Shaping a nanobody against an ANR family transcriptional regulator

How does a binder grip a surface where greasy and charged side chains lie side by side? Covering nonpolar groups is favorable, but covering a charge or a backbone polar group strips away its water, and that cost needs repaying with a hydrogen bond or an opposite charge. This is the problem posed by our target, an ANR family transcriptional regulator from Pasteurellaceae, possibly a single domain of it. The site spans helices and loops, mixing aromatic and aliphatic residues with glutamates and arginines.

The target sequence is: MNKNINNFNRFKYYSEQAAKNERCGELQDAKEQWAIAELNAPGVKNREWCKYRAKFCERVLSKPF

The starting binder, a nanobody (VHH), is: QVQLVESGGGSVQAGGSLRLSCVASGDTSSIFRVGWFRQAPGKEREGVAALRISGGITYYADSVKGRFTVSLDNAKNTVYLQMNSLKPEDTALYYCAAMLKLKSVYEPRGEYKYWGQGTQVTVSA

Predicted starting complex, target first:
């Protein structure tokens, strides 16, 4: 069965939404979307990038200074 | 580009109150968070209070919790720092600073890029 006939690319969708939310300052949403993107990442580099961005969002949210 | 101007500093006796103002101009819609910092002579600059524009979430250093309150007036593009029960150790040059929303996901810093010139607060015993 060809999953691509009716499916969207989850990694692309969530990573793009996460990046958009980062730029808009919606860092809680961005963090959550990076975590979803991580679960759908096609390789180690993309997976580690998603982890890194989620940690960055959390750091900014939790460390005001 | 964001410009910040502080005002409201002055001299008060211990136990007194002051309200500082931080007026923002320029590209104010790009601001993610405004922070208040202070620096006493011979000491490192330290964070005092901060306000995240979206949601109005506030943060305070332990040394000022319960005494200082940060607030926002969106109509005036102004962030206030209400300082009550002032102590001599609160004497410092007070700055407001702005952290912007990110322009690119590859930008590694979530730093306060824009700073005012500061307003002096002096608390006498």
């Amino acid at each position: 069965m060809n999953k691509n006939i009716n499916n969207f690319n989850r990694f692309k969708y969530y990573s793009e939404q996460a990046a958009k939310n980062e730029r808009c300052g919606e860092l809680q949403d961005a963090k959550e979307q990076w975590a979803i993107a991580e679960l759908n990442a096609p390789g180690v580099k993309n997976r580690e990038w998603c982890k890194y961005r989620a940690k960055f969002c959390e750091r900014v949210l939790s460390k005001p200074f | 580009q964001v410009q910040l101007v502080e005002s409201g500093g002055g001299s008060v006796q211990a136990g007194g109150s002051l309200r500082l103002s931080c007026v923002a101009s320029g590209d104010t819609s790009s601001i993610f968070r405004v922070g208040w910092f202070r620096q006493a002579p011979g000491k490192e600059r330290e964070g005092v209070a901060a306000l995240r524009i979206s949601g109005g979430i506030t943060y305070y250093a332990d040394s000022v919790k319960g005494r200082f309150t940060v607030s926002l007036d969106n109509a005036k593009n102004t962030v206030y720092l209400q300082m009550n029960s002032l102590k001599p150790e609160d004497t410092a040059l007070y700055y407001c600073a702005a952290m912007l929303k990110l322009k690119s996901v590859y930008e590694p810093r979530g730093e306060y890029k824009y700073w005012g010139q500061g307003t002096q607060v002096t608390v006498s015993a």

Numbering runs sequentially along each chain and follows no antibody scheme. Every structure and binding effect here is computed, and nothing has been measured.

At the start, the binder's CDR1 lies against target G25, L27, V60 and P64. CDR2 reaches target E26, P64 and F65, with framework F37 also touching F65, while CDR3 stretches across the helices and out to P64. Each mutant is made from the best design so far, which we call the template, and is compared with it. Mutations are always in the binder and come in pairs, so we can seldom assign an effect to just one.

What happens if we make V to L at position 105 and G to L at position 110, both in CDR3?

Result: Predicted binding is weaker. In the template, V105 rests against target A19 and hydrogen-bonds through its backbone to target R53, while G110 only grazes target F56. Both mutations add nonpolar bulk, but the mutant cannot be placed reliably on the target, so we cannot see how either leucine fits.

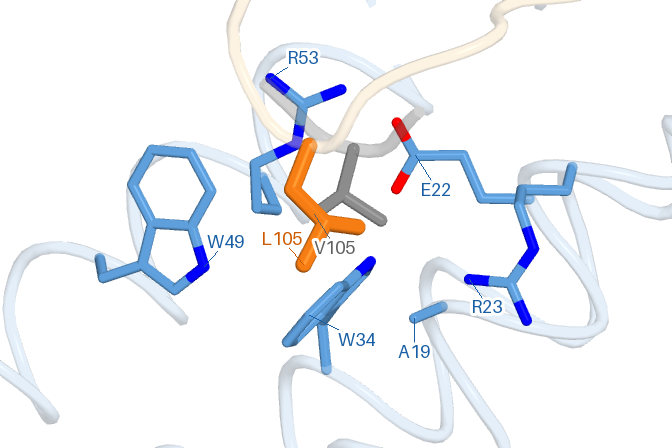
V to L at position 105 is shown near target A19, W34, W49 and R53, with the old side chain in gray, the new one in orange and target residues in blue. These views use one predicted model apiece and draw its polar contacts as dashes; only those that persist from model to model count as bonds in the text.

Suppose we pair G to L at position 110 with F to T at position 32, in CDR1?

Result: Predicted affinity is lower. The ring of F32 covers target G25, L27 and V60, a nonpolar patch that a small, partly polar threonine would probably leave exposed. The mutant has no trustworthy binding position, so this remains an inference, and the leucine's part is unknown.

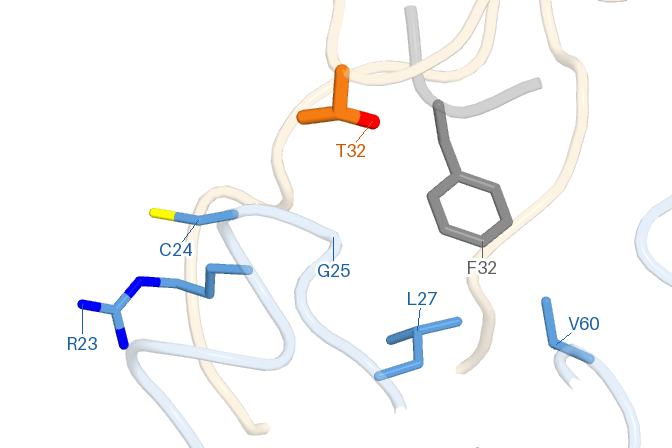
F to T at position 32 is shown with target G25, L27 and V60.

What about R to V at position 33, in CDR1, with P to L at position 108, in CDR3?

Result: This mutant is predicted to bind much worse. R33 hydrogen-bonds to the backbone of target V60 and leans on target P64, whereas P108 has no lasting contact. Valine has neither arginine's reach nor its hydrogen bond donors, a plausible cause, though the model finds no dependable complex to inspect.

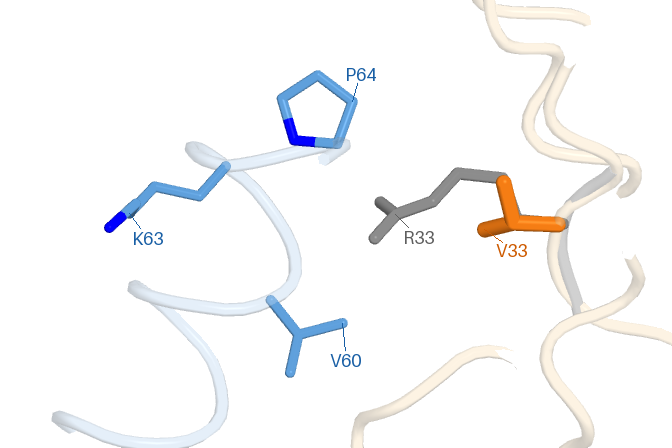
R to V at position 33 is overlaid on the template's pose, near target V60, K63 and P64.

How does CDR3 respond to L to P at position 102 and P to E at position 108?

Result: Predicted affinity is much higher, and this mutant becomes the template. L102 touches target E22 and F56; proline keeps those contacts and adds target L27. E108 makes a backbone hydrogen bond to target R59, where P108 had no stable partner. Nearby, binder V105 now reaches target W34, and the backbone of binder E107 bonds to target R53.

Proline restricts the backbone, so removing one and adding another may let the loop settle more closely against the helices. The new bond at 108 is a backbone bond, and we should not read it as a salt bridge.

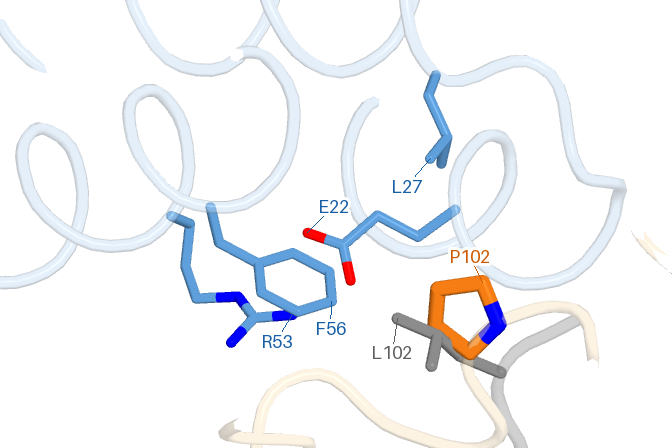
L to P at position 102 is shown among target E22, L27, R53 and F56.

On this template, what follows from M to Q at position 99 and V to L at position 105, both in CDR3?

Result: The pair is predicted to be deleterious. Position 99 only brushes target V60 with either side chain. V105 now nestles against target A19, W34 and W49; leucine keeps A19, W34 and the backbone bond to target R53, but loses W49. This suggests that compact valine fits the spot better than a longer side chain.

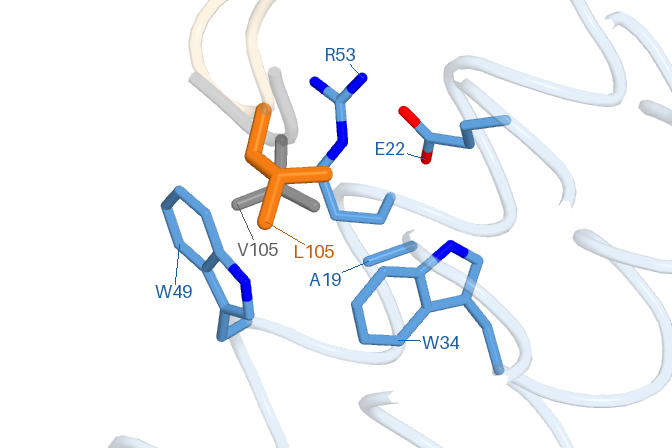
V to L at position 105 is shown beside target A19, W34, W49 and R53.

What if we exchange CDR3 tyrosines for other polar residues, with Y to N at position 106 and Y to R at position 112?

Result: Predicted binding is far weaker. Y106 lies against target W49, while Y112 both touches target P64 and hydrogen-bonds to its backbone. Asparagine and arginine can form hydrogen bonds, but neither offers an aromatic ring to set against tryptophan or proline. The mutant's placement is uncertain, and either loss could matter.

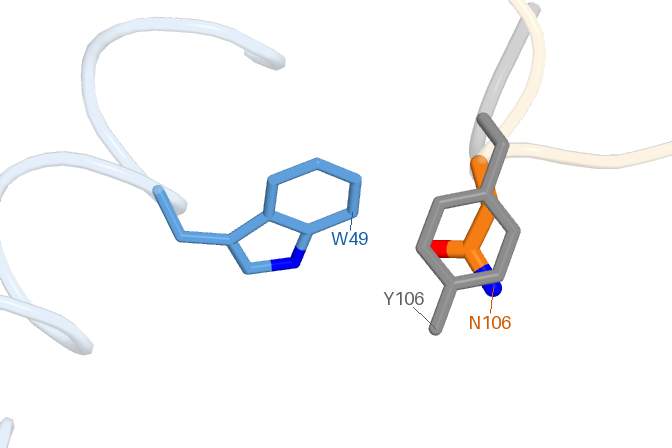
Y to N at position 106 is shown next to target W49.

Where do Y to L at position 59, in CDR2, and R to K at position 109, in CDR3, take us?

Result: Predicted affinity drops sharply, and no reliable binding mode emerges. In the template, binder Y59 contacts target P64 and hydrogen-bonds to the backbone of target L61, something a leucine side chain cannot do. R109 only skims target F56, and lysine preserves its charge. The tyrosine is the more obvious suspect, but the pair does not prove it.

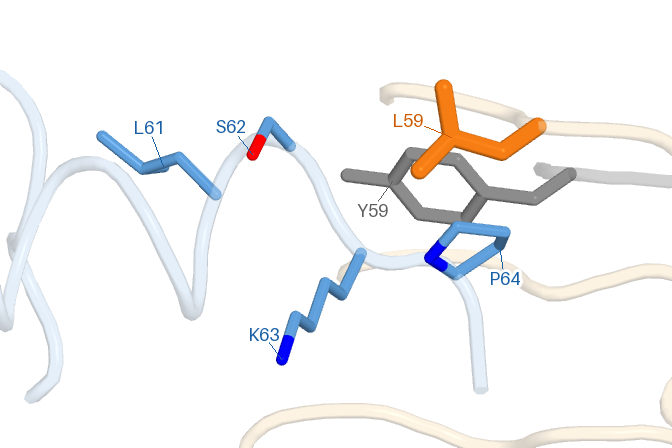
Y to L at position 59 is shown along target L61, S62, K63 and P64.

Now take F to E at position 32 and K to W at position 101, in CDR3: what do you expect?

Result: The mutant is predicted to bind far worse. F32 and K101 meet the same stretch of target, F32 at G25, L27 and V60 and K101 at C24 and G25. Glutamate would put a negative charge on nonpolar surface, near target E26, and tryptophan may be too bulky for the lysine's place. Without a credible model of the complex, both ideas stay tentative.

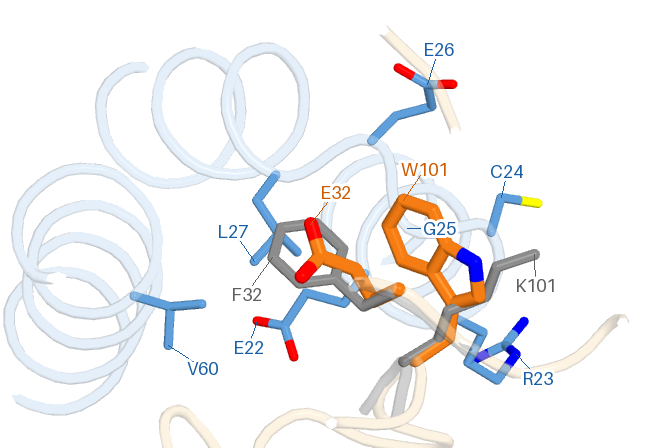
K to W at position 101 and F to E at position 32 are overlaid on the template's pose, near target C24, G25, E26, L27 and V60.

What comes of S to G at position 54, in CDR2, together with Y to F at position 112?

Result: These mutations are predicted to be strongly deleterious. S54 hydrogen-bonds to target E26, and Y112 to the backbone of target P64. Each mutation removes a hydroxyl, though phenylalanine keeps the ring. The mutant finds no convincing position on the target, which suggests that at least one of these hydroxyls matters.

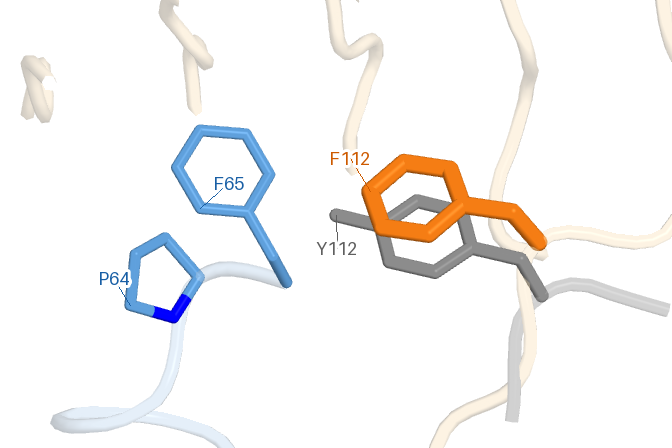
Y to F at position 112 is shown with target P64 and F65.

And if we make S to Y at position 54 and E to S at position 108?

Result: Predicted affinity goes down. Y54 loses serine's bond to target E26 and finds no regular contact in its place, perhaps because its hydroxyl sits much farther from the backbone. S108 keeps the backbone bond to target R59, so the visible loss is at 54, although removing the charge at 108 could contribute.

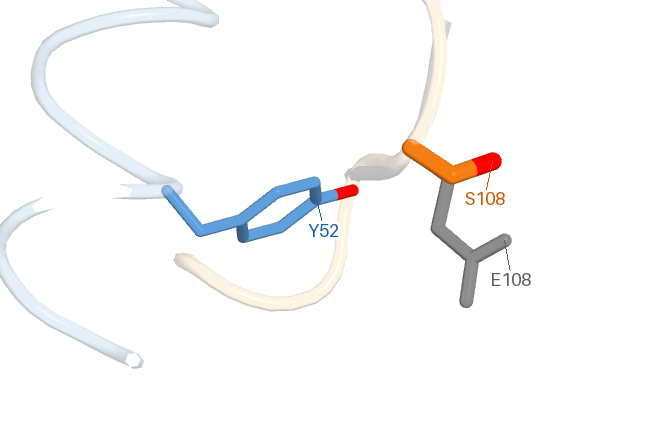
E to S at position 108 is shown near target Y52.

How does S to P at position 54 fare alongside R to K at position 109?

Result: Predicted binding is much weaker, and the complex cannot be modelled with any certainty. Proline has no hydroxyl for target E26 and may also distort CDR2, while R109 has only its glancing contact with target F56 to lose. Still, K109 has now appeared in two poor mutants, so we cannot call it harmless.

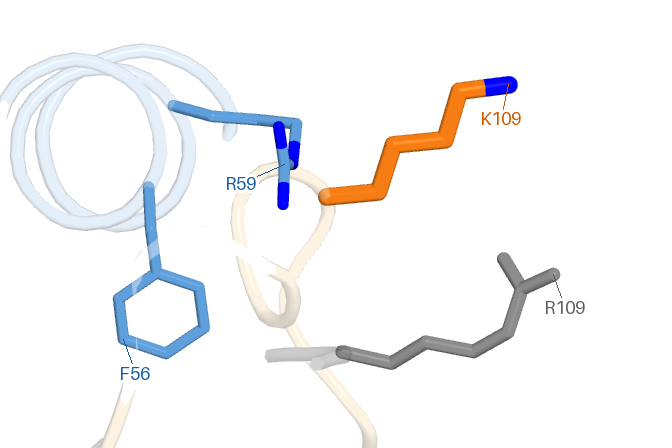
R to K at position 109 is overlaid on the template's pose, beside target F56 and R59.

What happens when we combine M to Q at position 99 with G to L at position 110?

Result: The combination is predicted to be beneficial, and it becomes the template. G110 hardly reaches target F56 and V60, whereas leucine sits against both, plausibly covering nonpolar surface that glycine leaves open. Q99 gives up methionine's faint contact with V60, and binder R52 gains a contact with target L61.

The contacts point toward L110, though neither mutation is tested alone. Both appeared earlier in mutants predicted to bind worse, so a poor pair need not condemn each of its members.

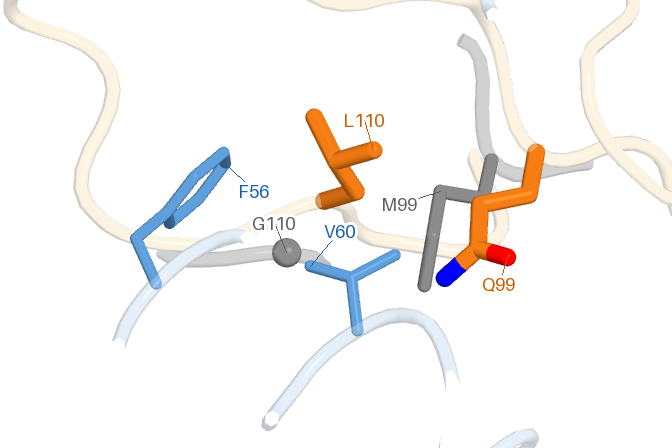
G to L at position 110 and M to Q at position 99 are shown with target F56 and V60.

From here, what do R to Q at position 52, in CDR2, and E to L at position 108 do?

Result: The pair is predicted to be neutral, and we keep the template. Glutamine retains only a trace of binder R52's contact with target L61. E108, which in this template just brushes target Y52, F56 and R59, gives way to a leucine that rests on Y52 and makes the backbone bond to R59. A loss and a gain may cancel, or both may be minor.

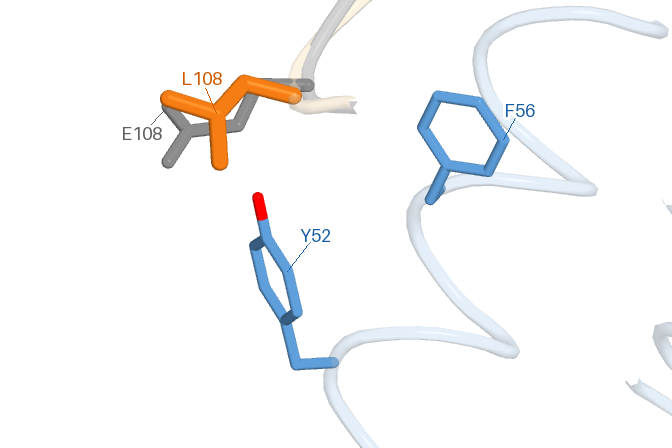
E to L at position 108 is shown near target Y52 and F56.

Suppose we make P to L at position 102 and V to L at position 105?

Result: Predicted affinity is far lower. L102 still touches target E22 and F56 but loses L27, and L105 trades target W49 for E22. Binder E108 gains a contact with target Y52, yet the backbone bond from binder E107 to target R53 disappears. The L27 contact and the E107 bond both arrived in the mutant that introduced P102, supporting the idea that proline helps shape this loop.

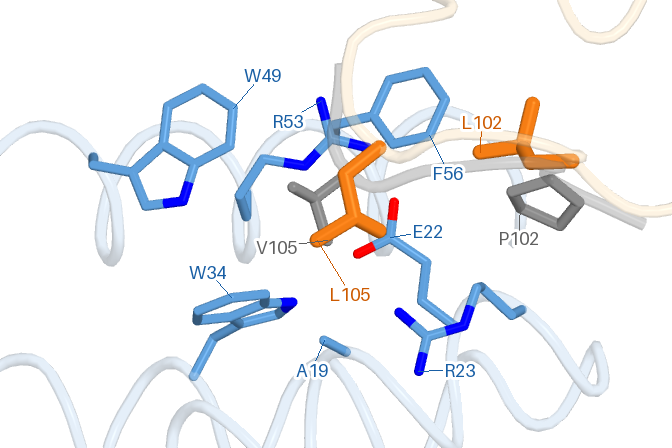
V to L at position 105 and P to L at position 102 are shown among target A19, E22, W34, W49, R53 and F56.

What about V to R at position 105 with Y to I at position 112?

Result: This mutant is predicted to bind much worse. R105 keeps target A19 and the backbone bond to target R53 but loses both tryptophans, W34 and W49. I112 loses tyrosine's hydrogen bond and its contact with target P64. A long, charged side chain seems ill suited to the valine's niche, though the loss at 112 may count as much.

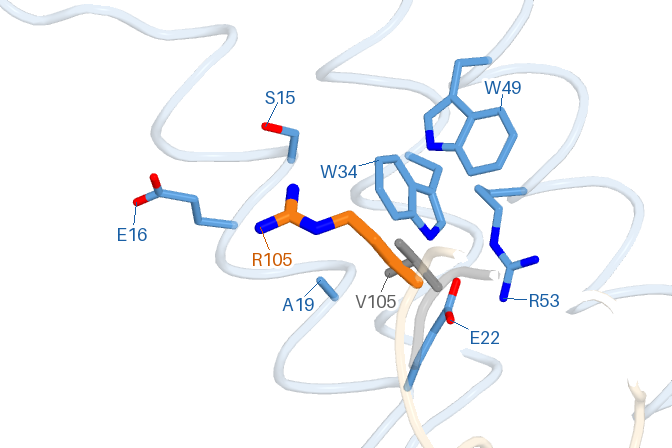
V to R at position 105 is shown near target A19, E22, W34, W49 and R53.

How do L to F at position 110 and Y to L at position 112 compare with the template?

Result: Predicted binding is greatly weakened. F110 touches target F56 and V60 just as leucine does, but L112 no longer holds target P64 or bonds to its backbone. The visible damage is at 112, where an aliphatic side chain apparently cannot stand in for tyrosine. Whether F110 would be tolerated alone remains open.

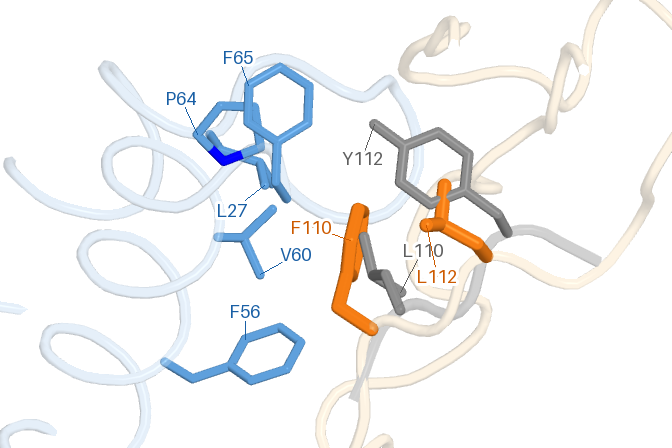
L to F at position 110 and Y to L at position 112 are shown with target F56, V60, P64 and F65.

What follows from P to I at position 102 and L to G at position 110?

Result: Predicted affinity is lower. Isoleucine, like leucine before it, touches target E22 and F56 but misses L27. Glycine gives up the hold on target F56 and V60, and binder V105 slips off target W49. Less nonpolar surface appears to be covered, and either mutation could be responsible.

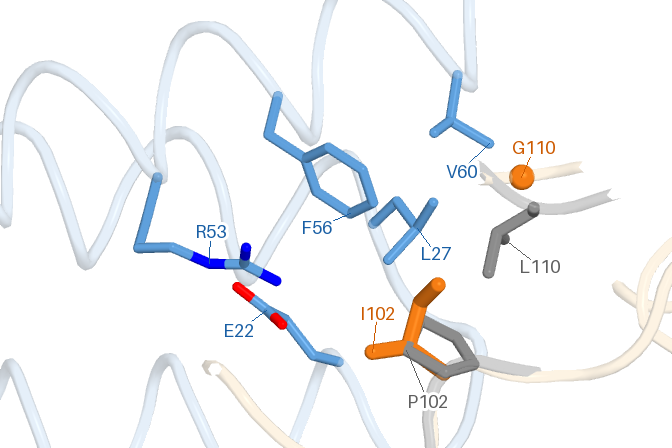
P to I at position 102 and L to G at position 110 are shown among target E22, L27, F56 and V60.

And what of F to I at position 32 with P to D at position 102?

Result: The pair is predicted to be highly deleterious, leaving no reliable picture of the complex. F32 and P102 both contact target L27. Isoleucine stays nonpolar but lacks the flat ring that spans target G25 to V60, while aspartate would free the backbone and set a negative charge beside target E22 and F56. Either change could plausibly unseat the binder.

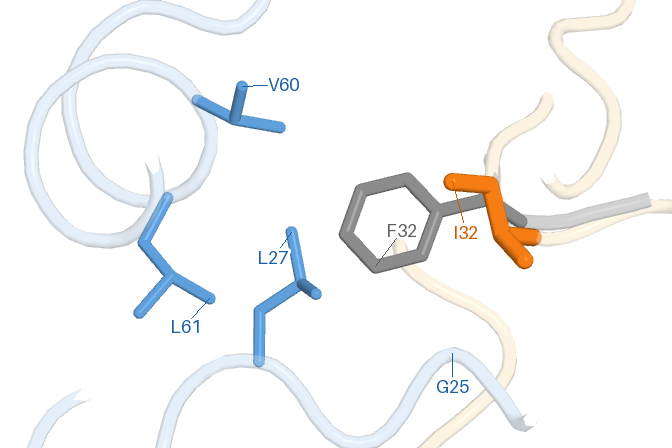
F to I at position 32 is overlaid on the template's pose, near target G25, L27, V60 and L61.

The best design overall carries M to Q at position 99, L to P at position 102, P to E at position 108 and G to L at position 110, all in CDR3. It is predicted to bind much better than the starting nanobody, and its interface is modelled with confidence.

Its sequence is: QVQLVESGGGSVQAGGSLRLSCVASGDTSSIFRVGWFRQAPGKEREGVAALRISGGITYYADSVKGRFTVSLDNAKNTVYLQMNSLKPEDTALYYCAAQLKPKSVYEERLEYKYWGQGTQVTVSA

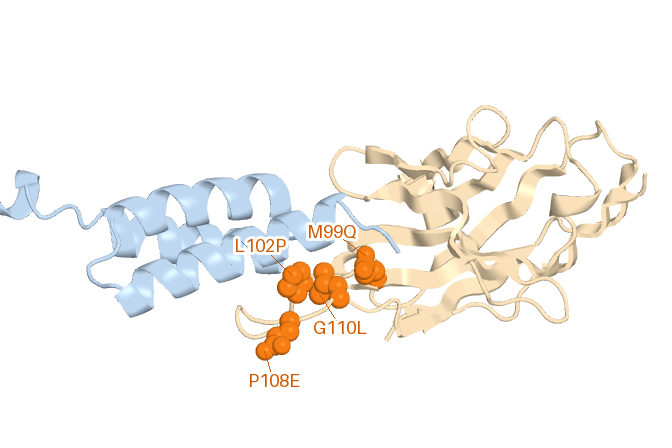
The whole final complex shows the target in pale blue and the binder in pale orange, with side chains that differ from the start as orange spheres.

So what does this target want from a binder? The predictions favor close-fitting nonpolar side chains in CDR3: proline at 102 against target E22, L27 and F56, compact valine at 105 against target A19, W34 and W49, and a hydrophobic residue such as leucine at 110 over target F56 and V60. They favor keeping aromatic rings at binder F32, over target G25, L27 and V60, and binder Y106, beside target W49. Binder F37, A50 and Y59 meet the target's terminal P64 and F65, though F37 and A50 are untested.

Around these, the predictions favor well-placed hydrogen bonds: from binder R33, K101 and Y112 to the target backbone at V60, C24 and P64 respectively, from binder S54 to target E26, and from the binder backbone at 105 and 107 to target R53. Position 108 looks more permissive. With the caution that all the evidence comes from paired mutations, the predictions argue against lengthening the side chain at 105, replacing the proline at 102, giving up the ring at 32, putting negative charge at 32 or 102, and replacing the serine at 54 or the tyrosine at 112.